A minibinder against a Burkholderia fucosyltransferase

The target was the alpha-1,2-fucosyltransferase of Burkholderia vietnamiensis, possibly a single domain of it. All structures and binding effects described here were computed, and none was measured.

Target sequence: MHGYFRPIIDDHQLVASRLRAISRKEHRAGLEWDFSSSICMHVRLGDFAAAAPSEVIASGKTNVRLPLQWYGEVAEGIRAIRGRDTRIYLFSDGSDHELEPLLRLDNCRRLSFGSALADLLALTQSECLIASGSTFSMWASYLGRMPVFWCKGQRRHQLYQREHMEPEVETRIQAIGAAKEIFGAR

Starting design, a 91-residue minibinder: MSEEERRRRLRDRVLELMEKVFSRIIQKRPGISEDDLVDVVHQMANLDVLAERHSAEELEEALEDFLERFRDLIEPDAYESLKRDIRRIFR

Predicted complex (target, then binder):
Amino acid sequence: MHGYFRPIIDDHQLVASRLRAISRKEHRAGLEWDFSSSICMHVRLGDFAAAAPSEVIASGKTNVRLPLQWYGEVAEGIRAIRGRDTRIYLFSDGSDHELEPLLRLDNCRRLSFGSALADLLALTQSECLIASGSTFSMWASYLGRMPVFWCKGQRRHQLYQREHMEPEVETRIQAIGAAKEIFGAR
Amino acid sequence: MSEEERRRRLRDRVLELMEKVFSRIIQKRPGISEDDLVDVVHQMANLDVLAERHSAEELEEALEDFLERFRDLIEPDAYESLKRDIRRIFR
Repeated sequence: MHGYFRPIIDDHQLVASRLRAISRKEHRAGLEWDFSSSICMHVRLGDFAAAAPSEVIASGKTNVRLPLQWYGEVAEGIRAIRGRDTRIYLFSDGSDHELEPLLRLDNCRRLSFGSALADLLALTQSECLIASGSTFSMWASYLGRMPVFWCKGQRRHQLYQREHMEPEVETRIQAIGAAKEIFGAR
Repeated sequence: MSEEERRRRLRDRVLELMEKVFSRIIQKRPGISEDDLVDVVHQMANLDVLAERHSAEELEEALEDFLERFRDLIEPDAYESLKRDIRRIFR
């Protein structure tokens, strides 16, 4: 297989439309949420005790846990361009205790719409996504086609035709540069 | 019935079956994991695209494989009912 999405790469509108159409109303509540002027994070902790080593992440291994510090640095980099009080919405499979380093960020709020399906549909409406190292983030990105900040090695090249809208970033400084290109151009 | 009309009807019945499977795995059981959710959605998307391109025999096999892949996420009675539905579609 030459890519996870290759058989359906050009069918994202059909797939998104069909998924929304067959989803019951209670799973579509997040489609009405106002994500304007905000950052969404998807933080997959899974069954992992700790973040994967940086070289494993950079190698492109799918379904890895990313360091929470990385999410915070990227969010602050985006805020340098979009405003220091930009709202952060956090989606995760982890507990509040595990997520505390992110939840204490200023103007950060955890969201859940009651199911994985509801959260996926909500994430497709985000204006900006800081992606996890999971296939769930890849699907949110595929369906929603919003600006996405990927950890180094985690972007799927064949999936995205707008590489400047879906940067890989390691540091706050890199996130600032990428955000300036995405949001500073209009 | 023309060949084109027969394929259209087959596709519609396959899509209806996929909606039933989606409902039983995901919608009526909202506690499904993120990984299982996207696996189901991915395989459904693949089948949707495949239904336009493949012979009835290839599609029947793909649909049986789809159902078997998610067997553990489906209640046994529902699983058996869905297997019968596949057989009726391809009769």

The starting design lay against the target with two helices. On helix 1, F22 rested on target L19, I22 and L117, E19 paired with target R18, and Q27 hydrogen-bonded to the target backbone. On helix 2, L37, V38 and V41 covered a largely hydrophobic surface that included target L117, F136 and W139. Around them, binder H42 hydrogen-bonded to target Y4, while D35 and D48 formed salt bridges with target R44 and R18, respectively. Each variant was built on and compared with the best design so far, called the reference. Residues belong to the binder unless assigned to the target.

1. In this binder, R8E/Q27G/P30G was predicted to leave binding about the same. Glycine removed the hydrogen bonds from Q27 to the backbone of target I22 and R24. Position 8 had no lasting contact, and the loop residue P30 had only grazed the target. New packing elsewhere, including M44 on target I22, may have compensated. The starting design remained the reference.

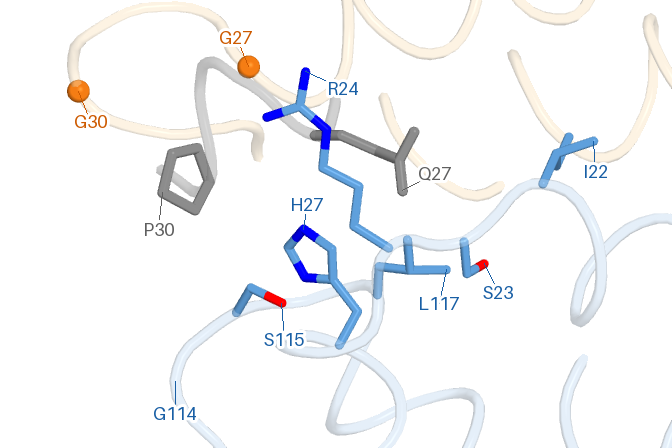
Q27G and P30G near target I22, R24, H27 and S115, with old side chains in gray, new ones in orange and target residues in blue. Throughout, dashed lines are the polar contacts of just the one model drawn; a bond that most other predictions lack is treated as absent in the text.

2. E19K/F22N/H42Q: predicted binding held steady versus the reference. K19 lost the salt bridge to target R18, and N22 exchanged packing on target L19 and L117 for a hydrogen bond to the backbone of target I22. Q42 still hydrogen-bonded to target Y4 and lay against target W139, suggesting that an amide could stand in for the histidine. The variant was not kept.

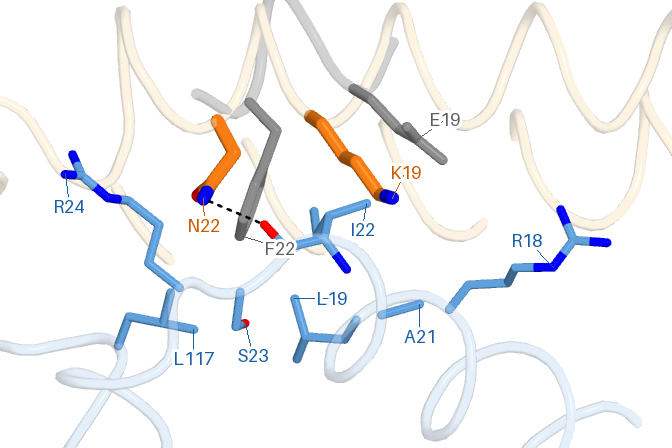
F22N and E19K beside target R18, L19, I22 and L117.

3. Under the F22W/D35L/V38A variant, interaction with the target was expected to be essentially unaffected. W22 kept the contacts of phenylalanine and added a hydrogen bond to the backbone of target I22. On helix 2, L35 gave up the salt bridge to target R44, and A38 no longer reached target F136 or W139. Gains and losses may have cancelled, and the reference stood.

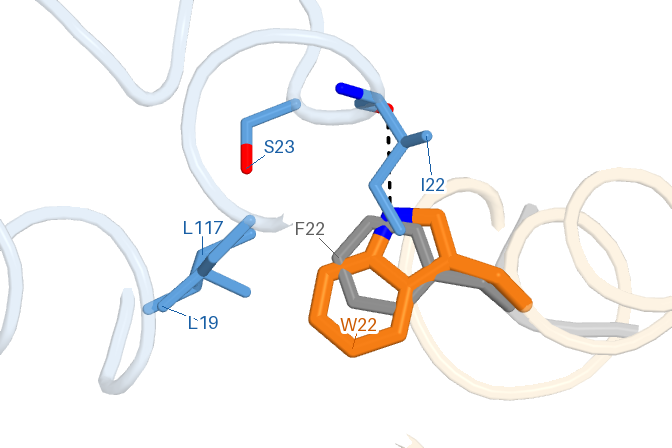
F22W among target L19, I22, S23 and L117.

4. After F22Y/I26T/Q27K, predicted affinity held. Y22 traded contact with target L117 for a hydrogen bond to target S23, while T26 still touched target L117. K27 lost the glutamine's hydrogen bonds and brought a like charge near target R24. This stretch of helix 1 seemed tolerant of polar groups, but nothing was carried forward.

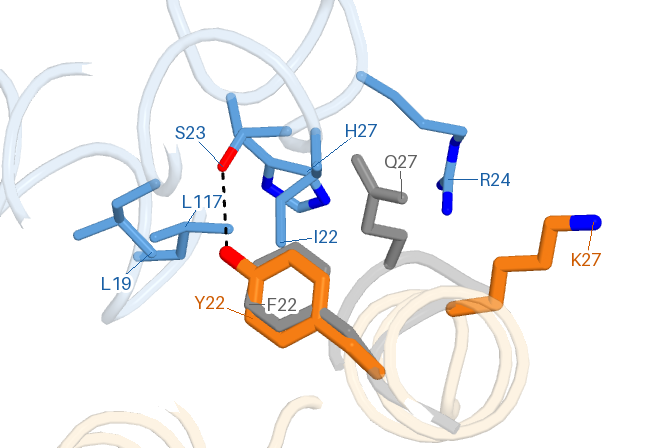
F22Y and Q27K with target I22, S23, R24 and H27.

5. In this binder, V38F sharply reduced predicted binding. Valine had fitted against target T135, F136 and W139, whereas the variant could not be placed reliably on the target. A rigid aromatic ring was probably too bulky for this part of helix 2, and it was discarded.

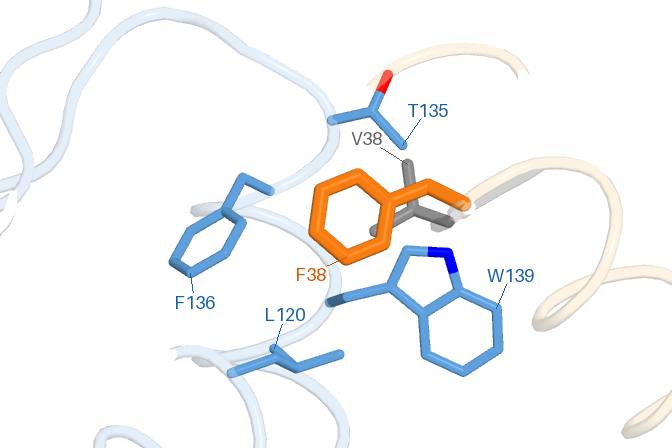
V38F with target L120, T135, F136 and W139.

6. E34L/L37F/V38T: predicted binding deteriorated greatly versus the reference, which was retained. E34 had hydrogen-bonded to target H42, and L37 had nestled against target A116, L117 and L120. No dependable binding geometry emerged. The lost hydrogen bond, added bulk at 37 or a hydroxyl on the hydrophobic face at 38 could each have contributed.

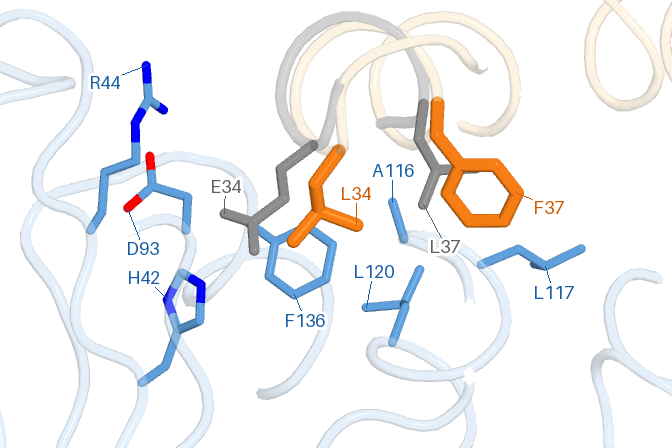
E34L and L37F, laid onto the earlier design's pose, near target H42, R44, L117 and L120.

7. Under the Q27D/L37N/N46F variant, interaction was predicted to be strongly disfavoured. The binder's placement was uncertain, and the variant was dropped. Position 27 had tolerated other residues and N46 had only brushed target P7 and I8, so suspicion fell on the polar asparagine replacing a well-packed leucine at 37, although that substitution was not isolated.

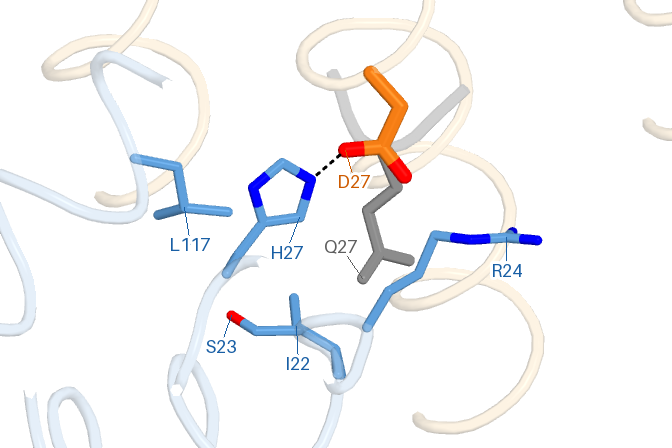
Q27D near target I22, S23, R24 and H27.

8. As a result of E19K/V38A/N46K, predicted affinity increased. K19 stayed on target I22 without the salt bridge to target R18, A38 touched only target T135, and K46 skimmed target I8. Elsewhere, M44 and D48 gained packing on target I22 and R18, respectively. Both gains had also appeared in neutral variants, so the contacts did not explain the result. All three substitutions entered the new reference.

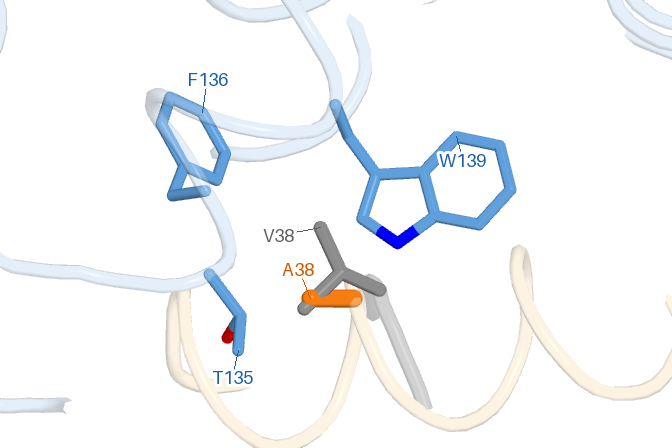
V38A facing target T135, F136 and W139.

9. In this binder, A38I did not appreciably alter predicted binding. Isoleucine restored contact with target F136 and W139. Meanwhile, E34 gained a salt bridge to target R44 and D48 lost its own to target R18. The site apparently accepted a branched aliphatic side chain without needing one, and alanine was kept.

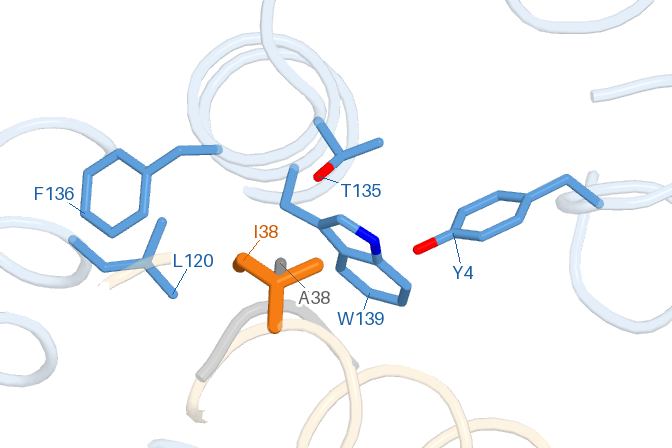
A38I with target Y4, T135, F136 and W139.

10. D35N/D48N/E52L: modelled binding deteriorated versus the reference. N48 and L52 still lay against target R18 and L14, respectively, but the salt bridges from 35 to target R44 and from 48 and 52 to target R18 disappeared. Charge pairing along helix 2 therefore seemed useful, though no single bridge could be credited. The acidic residues stayed.

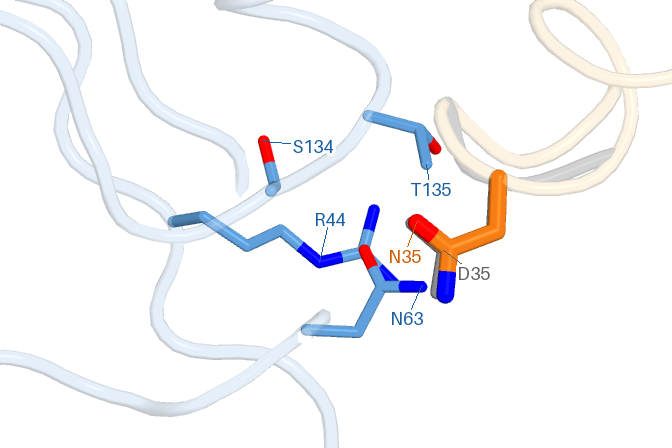
D35N near target R44, N63 and T135.

11. Under the R11D variant, interaction was expected to be disfavoured. R11, on helix 1, had sat near the like charge of target R18, while aspartate made no persistent contact. Relieving that apparent repulsion brought no salt bridge, and L15 lost its packing on target R18, which may account for the decline. R11 was retained.

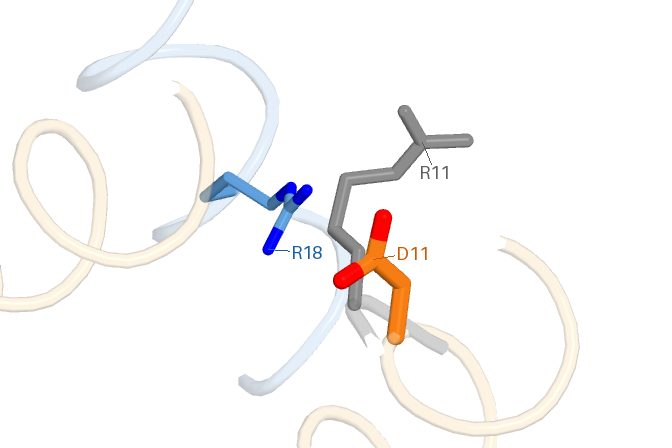
R11D and target R18.

12. Following R53N, computed affinity held. The shorter, neutral side chain lost a salt bridge to target D11, and neighbouring E52 came off target L14. This ion pair on helix 2 appeared dispensable, perhaps because water competes well for exposed charges. The reference was unchanged.

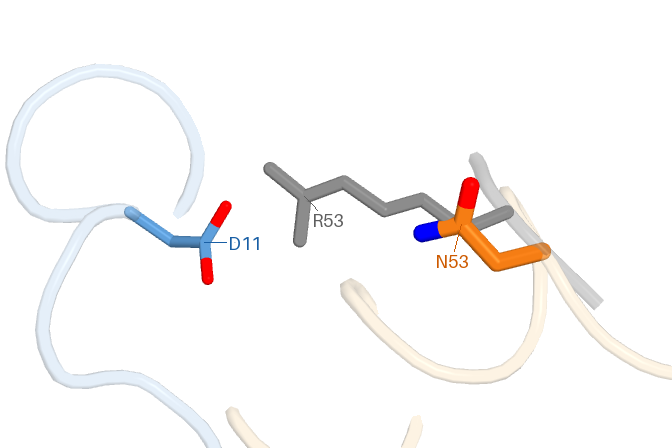
R53N and target D11.

13. In this binder, H42F greatly reduced predicted binding and was rejected. Phenylalanine still lay against target Y4 and W139, but it could not reproduce the histidine's hydrogen bond to the backbone of target Y4. Together with the tolerance of glutamine in variant 2, this suggested that position 42 needed a hydrogen-bonding group as well as packing.

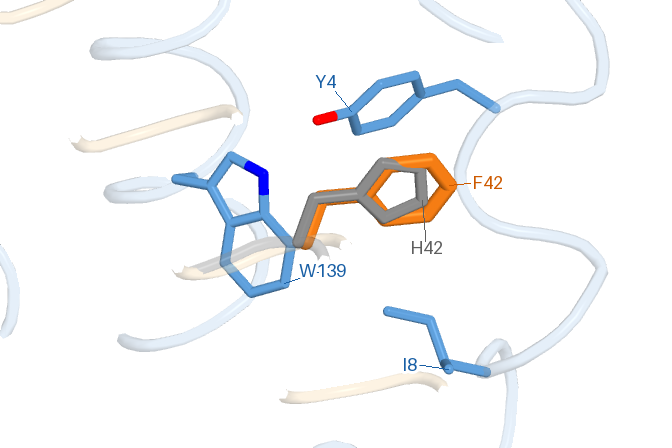
Binder H42F beside target Y4, I8 and W139.

14. F22L: predicted binding improved over the reference. Leucine kept contact with target I22 and L117 but not target L19. Nearby, L15 and M18 gained packing on target I22, as did S23 on target R24. The smaller side chain may have let helix 1 settle more closely, outweighing the loss of the D48 salt bridge to target R18 and of V49 packing on target I8. This variant became the reference.

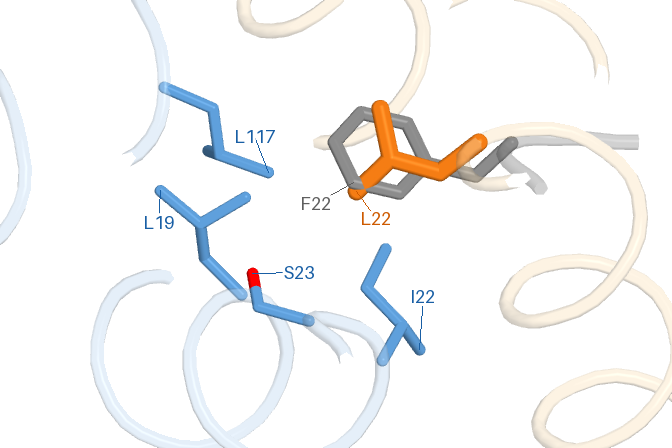
F22L among target L19, I22, S23 and L117.

15. Under the H42F/K46M/E52M variant, interaction was predicted to be strongly disfavoured. F42 left target Y4 and lay against target W139, Y142 and L143. M46 reached target F5 and I8, while M52 lost the salt bridge to target R18. Given variant 13, H42F was the likeliest cause, and the added hydrophobic contacts did not rescue it. The reference stood.

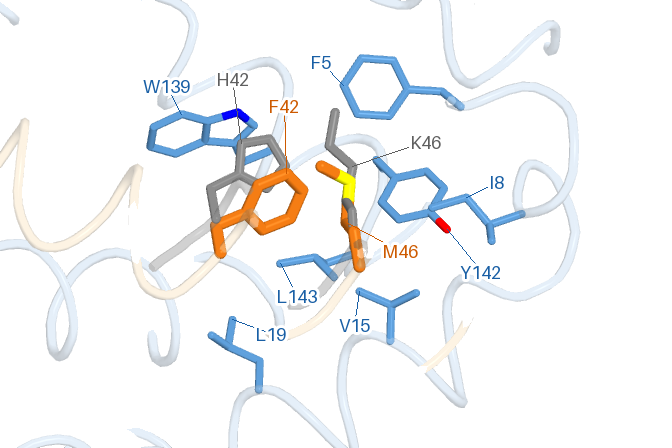
H42F and K46M, with the old binder laid onto the new pose, near target F5, I8, W139 and Y142.

16. As a result of L22V/A38L/V49I, predicted affinity decreased. L38 reached target F136 and W139, and I49 reached target I8. However, the shorter V22 lost target L117, and the helix 1 packing gained in variant 14 vanished. Poorer seating of that helix or crowding at 38 could have been responsible, and the variant was set aside.

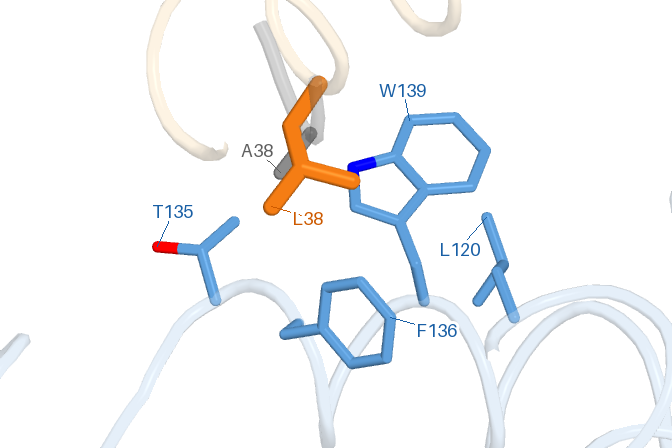
A38L with target L120, T135, F136 and W139.

The best design overall was variant 14, which carried E19K/F22L/V38A/N46K. It was predicted to bind better than the starting design, and its interface was modelled with confidence.

Final sequence: MSEEERRRRLRDRVLELMKKVLSRIIQKRPGISEDDLADVVHQMAKLDVLAERHSAEELEEALEDFLERFRDLIEPDAYESLKRDIRRIFR

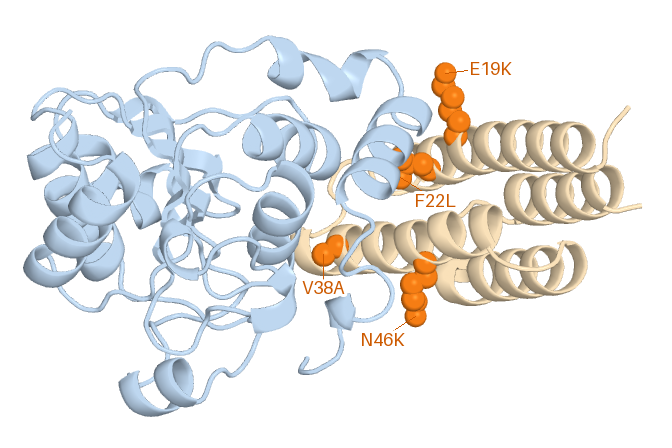
The final complex, with the target in pale blue, the binder in pale orange and side chains that differ from the start as orange spheres.

For this target, the predictions favoured a hydrophobic face of modest side chains bordered by polar contacts. Leucine was preferred at 22, against target I22 and L117, and alanine or isoleucine served about equally at 38. L37 and V41 completed this face, although L37 was changed only in combination and V41 never. Position 42 called for a hydrogen-bond partner for target Y4, and acidic residues at 35, 48 and 52 were favoured as a group opposite target R44 and R18. Positions 27 and 53 were more forgiving. The predictions argued against phenylalanine at 38 or 42, aspartate at 11, neutralizing those acidic residues together and, less certainly, a bulky or polar replacement for L37.